Scientist: What surface does this binder cover?

Colleague: Mostly a run of strands on an RHS repeat protein from Brevibacillus laterosporus, where tyrosines and other nonpolar side chains lie among charged ones. Nothing here has been made or tested; structures and binding effects alike are predictions.

Scientist: The target sequence is MTRVRIWQAIRIKREIRGNIPIRHSMSWIRCRSYRAVVETEKNTYDQTTRQLLTQQNNDTKVSYTYDGFLRPTSMTTFGRTFEQRYEDEDDTPDSIMYPDGTITVYTYDELGRILSVKHPEMDKIIYEYDTSTAGDTVHVQYPNGTKIEKGFNSFGQTTGVQHFQANNKAWEEQNQYYGFWKSS

The starting binder, a four-helix minibinder, is DYAMSLLQQLQLDTALYQNTGNEEYADEMLELLEQLAEAFEEEEDDEEFTDMAEEIEDMIEQIQNIPEGNRGPIITFMMSMLIPMIYRVLK

What is the expected effect of L12R with I74A?

Colleague: Binding is expected to fall sharply. In the parent, our best design so far, helix 1's L12 rests on target Y127, V138, V140 and K150, and helix 4's I74 on target Y64, Y66 and P72. The variant has no reliable pose. Burying a charge and shrinking a nonpolar contact could each contribute.

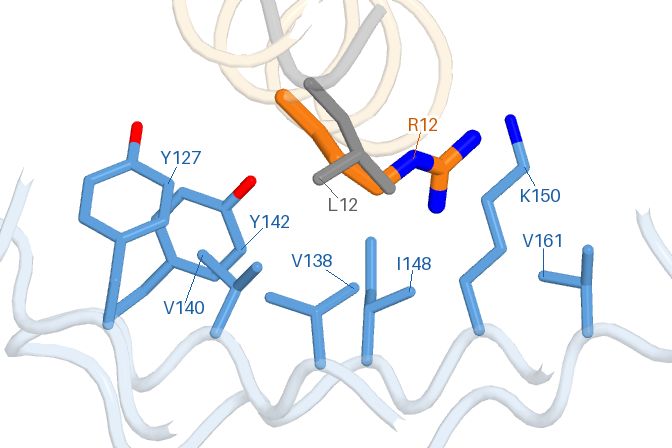
L12R near target Y127, V140 and K150, with the old side chain gray, the new one orange and target residues blue. Here and below, any dashes link polar atoms that lie close in one sampled model; the description keeps to bonds found in a majority of the models.

Scientist: Would Q9Y with Y25V compromise the hold?

Colleague: Unlikely; the predicted hold stays about the same. Position 9 trades target H163 for V161, while position 25, in helix 2, loses its hydrogen bond to target G156's backbone.

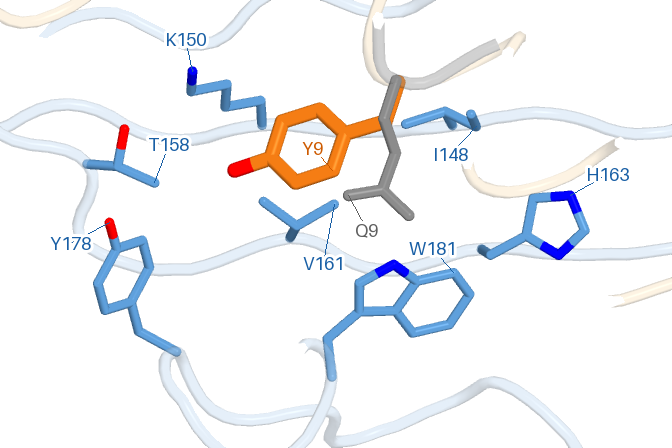
Q9Y near target V161 and H163.

Scientist: Would F77L give me a better binder?

Colleague: No, a predicted equivalent. In helix 4, leucine keeps target S74, M75, Q84 and I96 but loses P72, F82 and E83. A smaller nonpolar side chain apparently suffices.

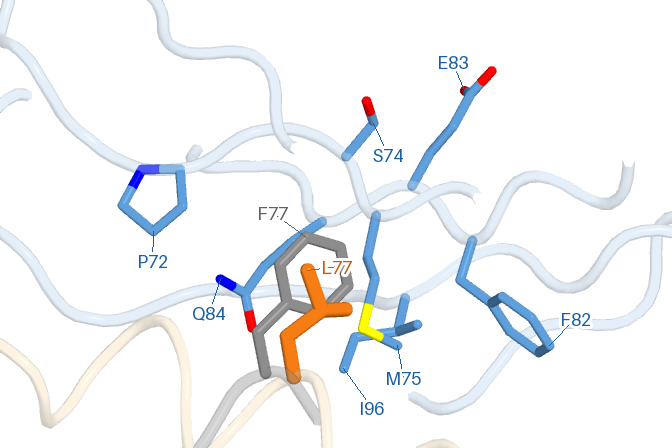
F77L near target M75, F82 and I96.

Scientist: What happens to binding with E44Q?

Colleague: Predicted binding stays put. Neither side chain at this loop position makes lasting contact with the target.

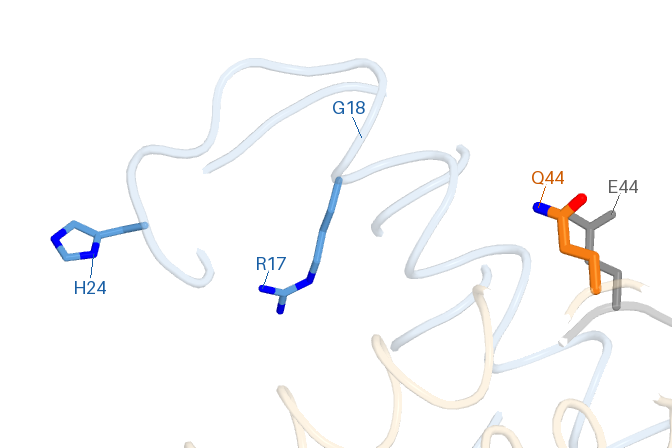
E44Q with target R17, G18 and H24.

Scientist: Do D13N and S80K make a weaker binder?

Colleague: Not weaker, about equivalent in the model. Helix 1's salt bridge to target K150 becomes a hydrogen bond. In helix 4, K80 keeps the backbone bond to target Y98 and lies against I96 and Y106, replacing serine's hydrogen bond to Y106.

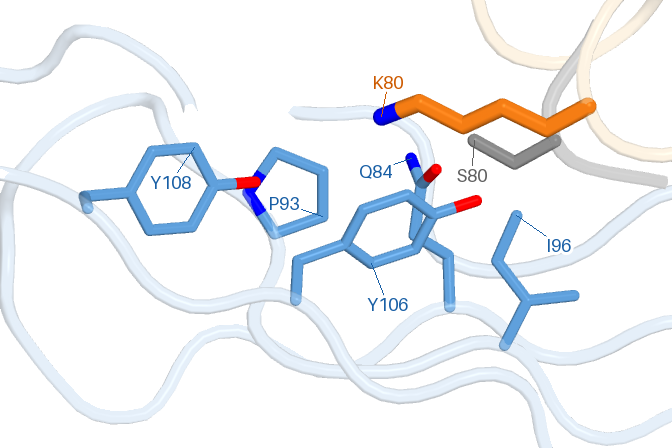
S80K near target I96 and Y106.

Scientist: What should I expect from Q64M with N70Q?

Colleague: Stronger predicted binding, so this becomes the parent. Position 64, in helix 3, has no stable contact either way. Loop residue 70 had none, but now hydrogen-bonds to the backbone of target R50 and L52 and touches Q51. Glutamine's extra reach may explain the gain, though the edits come together and the pose moves.

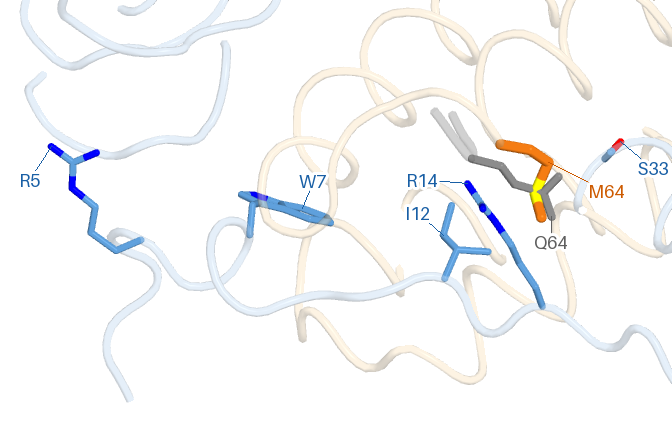
Q64M with target R5, W7 and I12.

Scientist: Would E34P with I74Q loosen the hold?

Colleague: Unlikely; the modelled hold is similar. Helix 2 loses E34's salt bridge to target R30. Q74 still leans on target Y64 and adds a hydrogen bond to Y66, so this spot seems to accept a polar side chain.

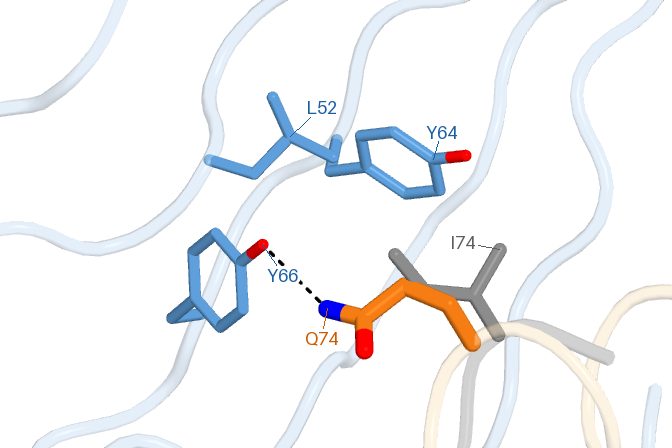
I74Q near target L52, Y64 and Y66.

Scientist: Would ordering E61W get me a better binder?

Colleague: No, a comparable one, by prediction. Helix 3 exchanges a hydrogen bond to target N57 for tryptophan packing against W7, Q55, Q56, N57 and T60. Binder Q62 loses contacts with target Q55, perhaps offsetting that.

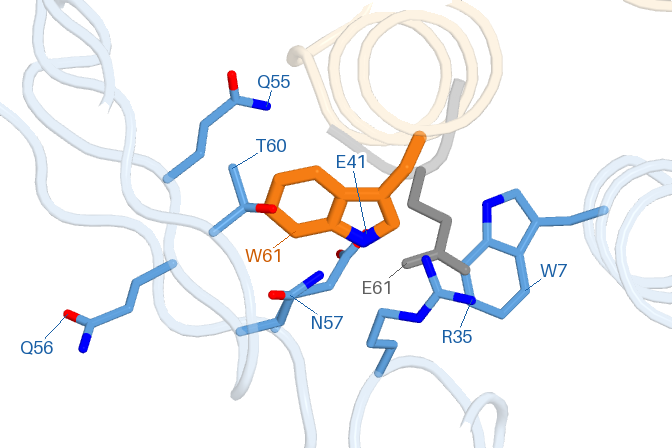
E61W near target W7, Q55 and N57.

Scientist: And if I introduce E28K?

Colleague: Computed binding holds steady. Helix 2 gives up a salt bridge to target K150, and the lysine only grazes K150 and T158. That bridge looks dispensable.

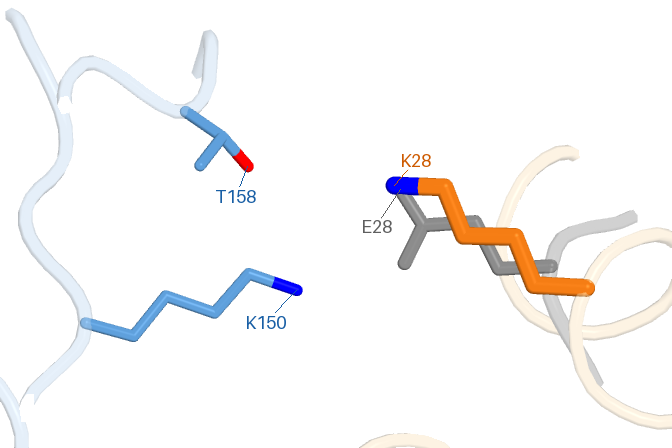
E28K near target K150 and T158.

Scientist: Is the binder weaker with E31D and T76L?

Colleague: No, it is predicted to be equivalent. These positions, in helices 2 and 4, have no consistent target contact before or after.

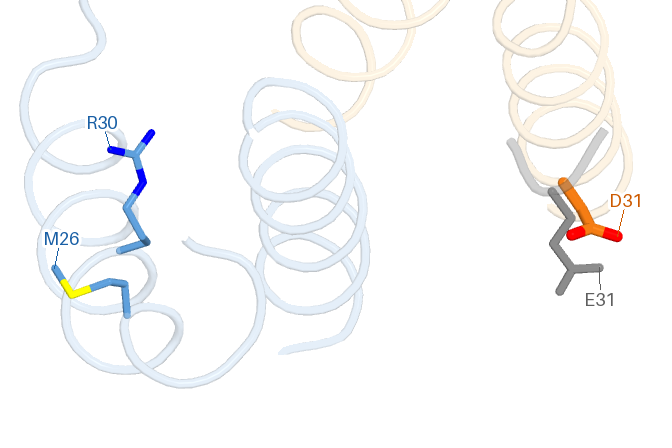
E31D with target M26 and R30.

Scientist: What is the expected effect of L12R with F77E?

Colleague: A large predicted loss, with no dependable pose. L12 sat on target Y127, V140 and K150, and F77 on the patch around target M75, F82 and I96. Both edits put charge on largely nonpolar surface. L12R is common to both variants that lose their pose, which makes it suspect, but it never appears alone.

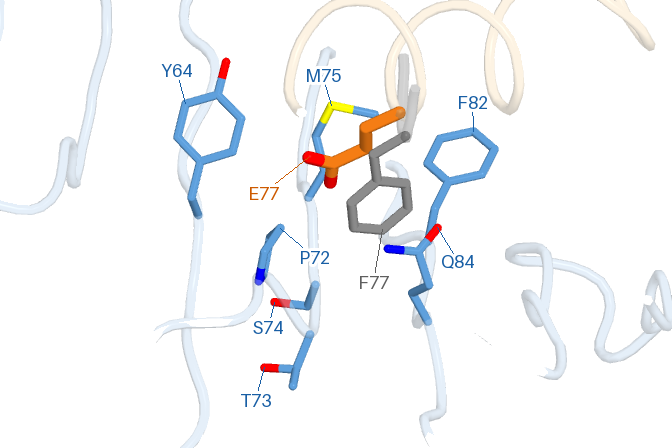
F77E, laid onto the parent's pose, near target P72, M75 and F82.

Scientist: Would E23D compromise the hold?

Colleague: Probably not; the predicted hold is much the same. Neither acid at this helix 2 position engages the target steadily.

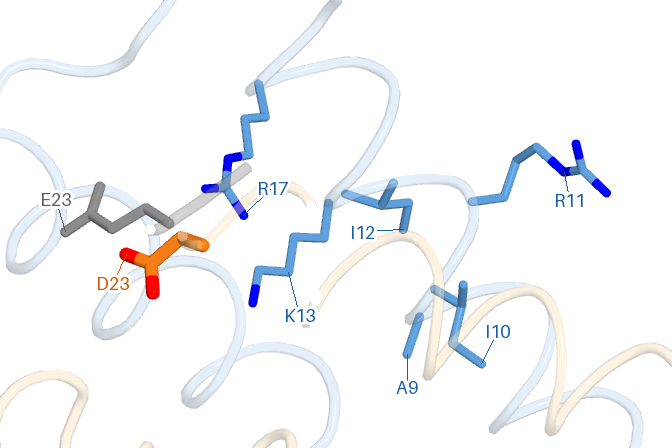
E23D with target R11, K13 and R17.

Scientist: Would E68L make a better binder?

Colleague: No, an equivalent one in the model. Like the glutamate, leucine in this loop finds no regular partner on the target.

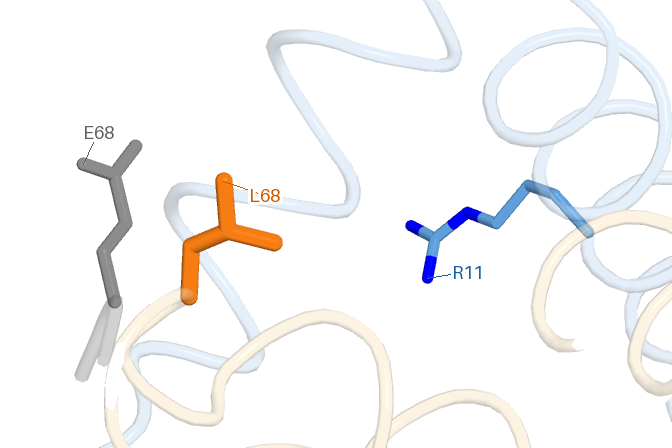
E68L with target R11.

Scientist: What happens with Q62N and F77W?

Colleague: Predicted binding drops steeply. In helix 3, the shorter N62 keeps the backbone bond to target Q55 but loses the side-chain one. W77 gains a hydrogen bond to target Q84 and loses T73 and E83, while contacts disappear elsewhere. Since leucine is tolerated at 77, tryptophan may be too bulky, but Q62N could share the blame.

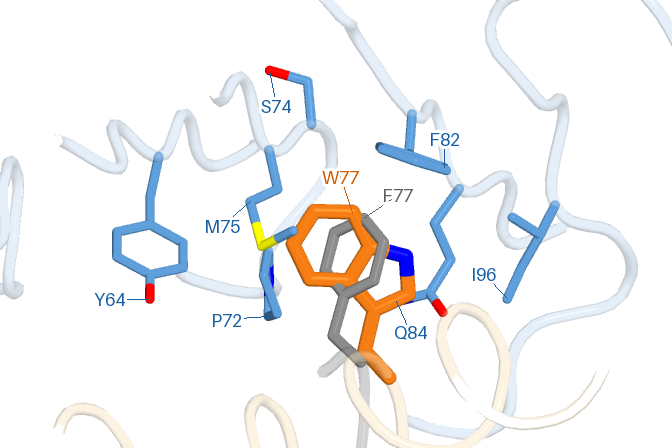
F77W near target M75, F82 and Q84.

Scientist: Does A15V weaken the binder?

Colleague: No, it is predicted to strengthen it, and is carried forward. Alanine in helix 1 touched only target Y127; valine also reaches I114. This lone edit probably works by filling spare nonpolar space.

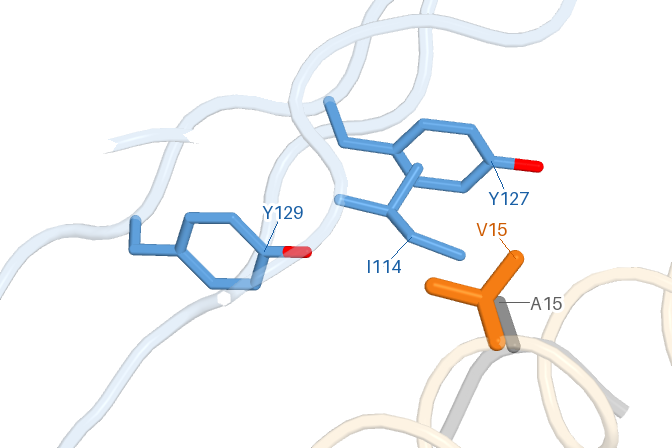
A15V near target I114, Y127 and Y129.

Scientist: What should I expect from M59I with Q62K?

Colleague: Enhanced binding is expected, and both edits join the parent. Position 59, in helix 3, has no lasting target contact either way. K62 retains contacts with target Q55, T60 and V62 and adds a salt bridge to E41. That charge pairing plausibly helps, although M59I's share is unknown.

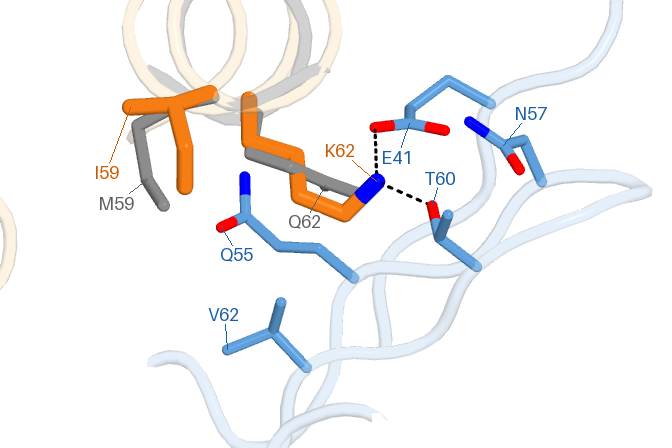
Q62K and M59I with target E41, Q55 and T60.

Scientist: Would D27A with L30F compromise the hold?

Colleague: Yes, severely, the model predicts. Neither helix 2 position contacts the target steadily, before or after, so direct contacts don't explain it. The pose moves, and hydrogen bonds from binder Q11 to target H119 and binder D58 to target N57 vanish. The binder's own packing may be disturbed.

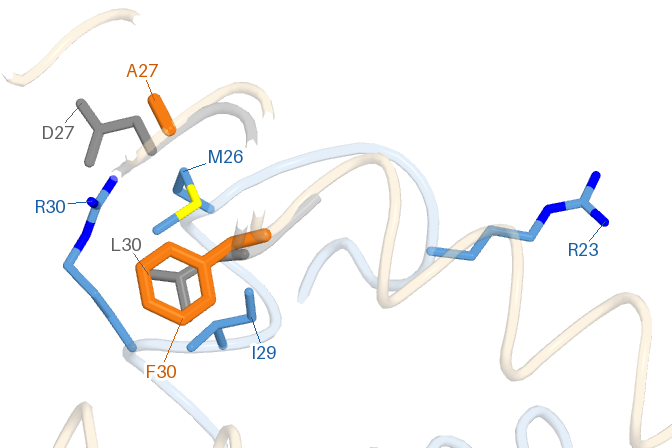
D27A and L30F with target R23, M26 and R30.

Scientist: Would Y2H with Y87F give me a better binder?

Colleague: No, a predicted equivalent. Position 2, in helix 1, loses its contact with target W7. In helix 4, F87 sits on target M122 as tyrosine did, so the hydroxyl seems unnecessary.

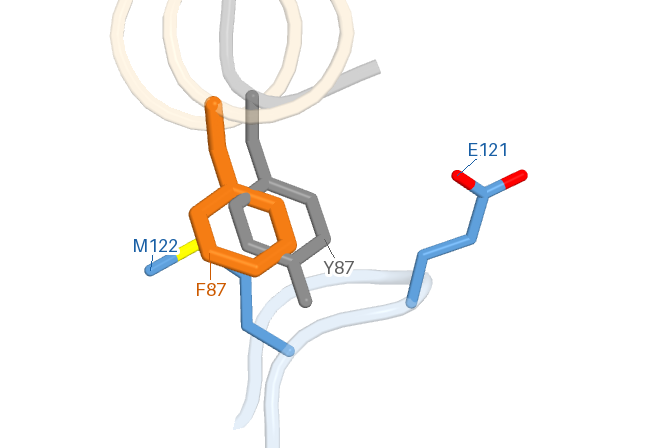
Y87F near target E121 and M122.

Scientist: Which design is best overall?

Colleague: The one carrying A15V, M59I, Q62K, Q64M and N70Q, predicted to bind far better than the start, with a confidently modelled interface.

Its sequence is DYAMSLLQQLQLDTVLYQNTGNEEYADEMLELLEQLAEAFEEEEDDEEFTDMAEEIEDIIEKIMNIPEGQRGPIITFMMSMLIPMIYRVLK

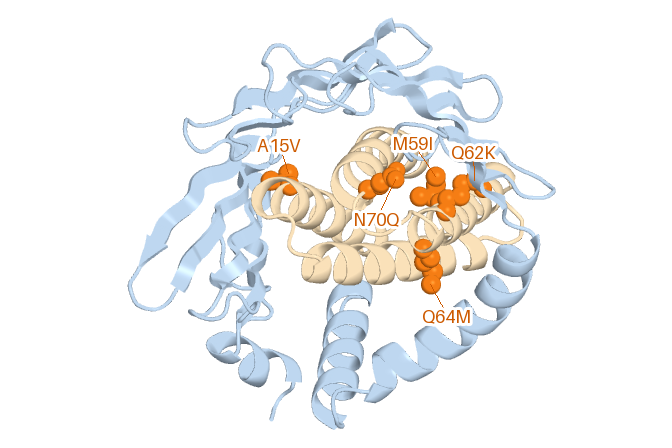
The final complex, with the target pale blue, the binder pale orange and side chains that differ from the start as orange spheres.

Scientist: So what does this target want?

Colleague: The predictions favor nonpolar side chains on two patches: binder L12 and V15 against the area around target Y127, and phenylalanine or leucine at binder 77 against target M75 and I96. Between them in the binder's sequence, they favor lysine at 62 for target E41 and glutamine at 70 for the backbone of target R50 and L52, though each arrived with another edit. Either salt bridge to target K150 seems expendable, and extra contacts alone guarantee nothing.

They argue against charge at binder 12 or 77, tryptophan at 77 with asparagine at 62, and D27A with L30F. All that evidence comes from paired edits, and the last pair suggests that even positions without target contacts need care.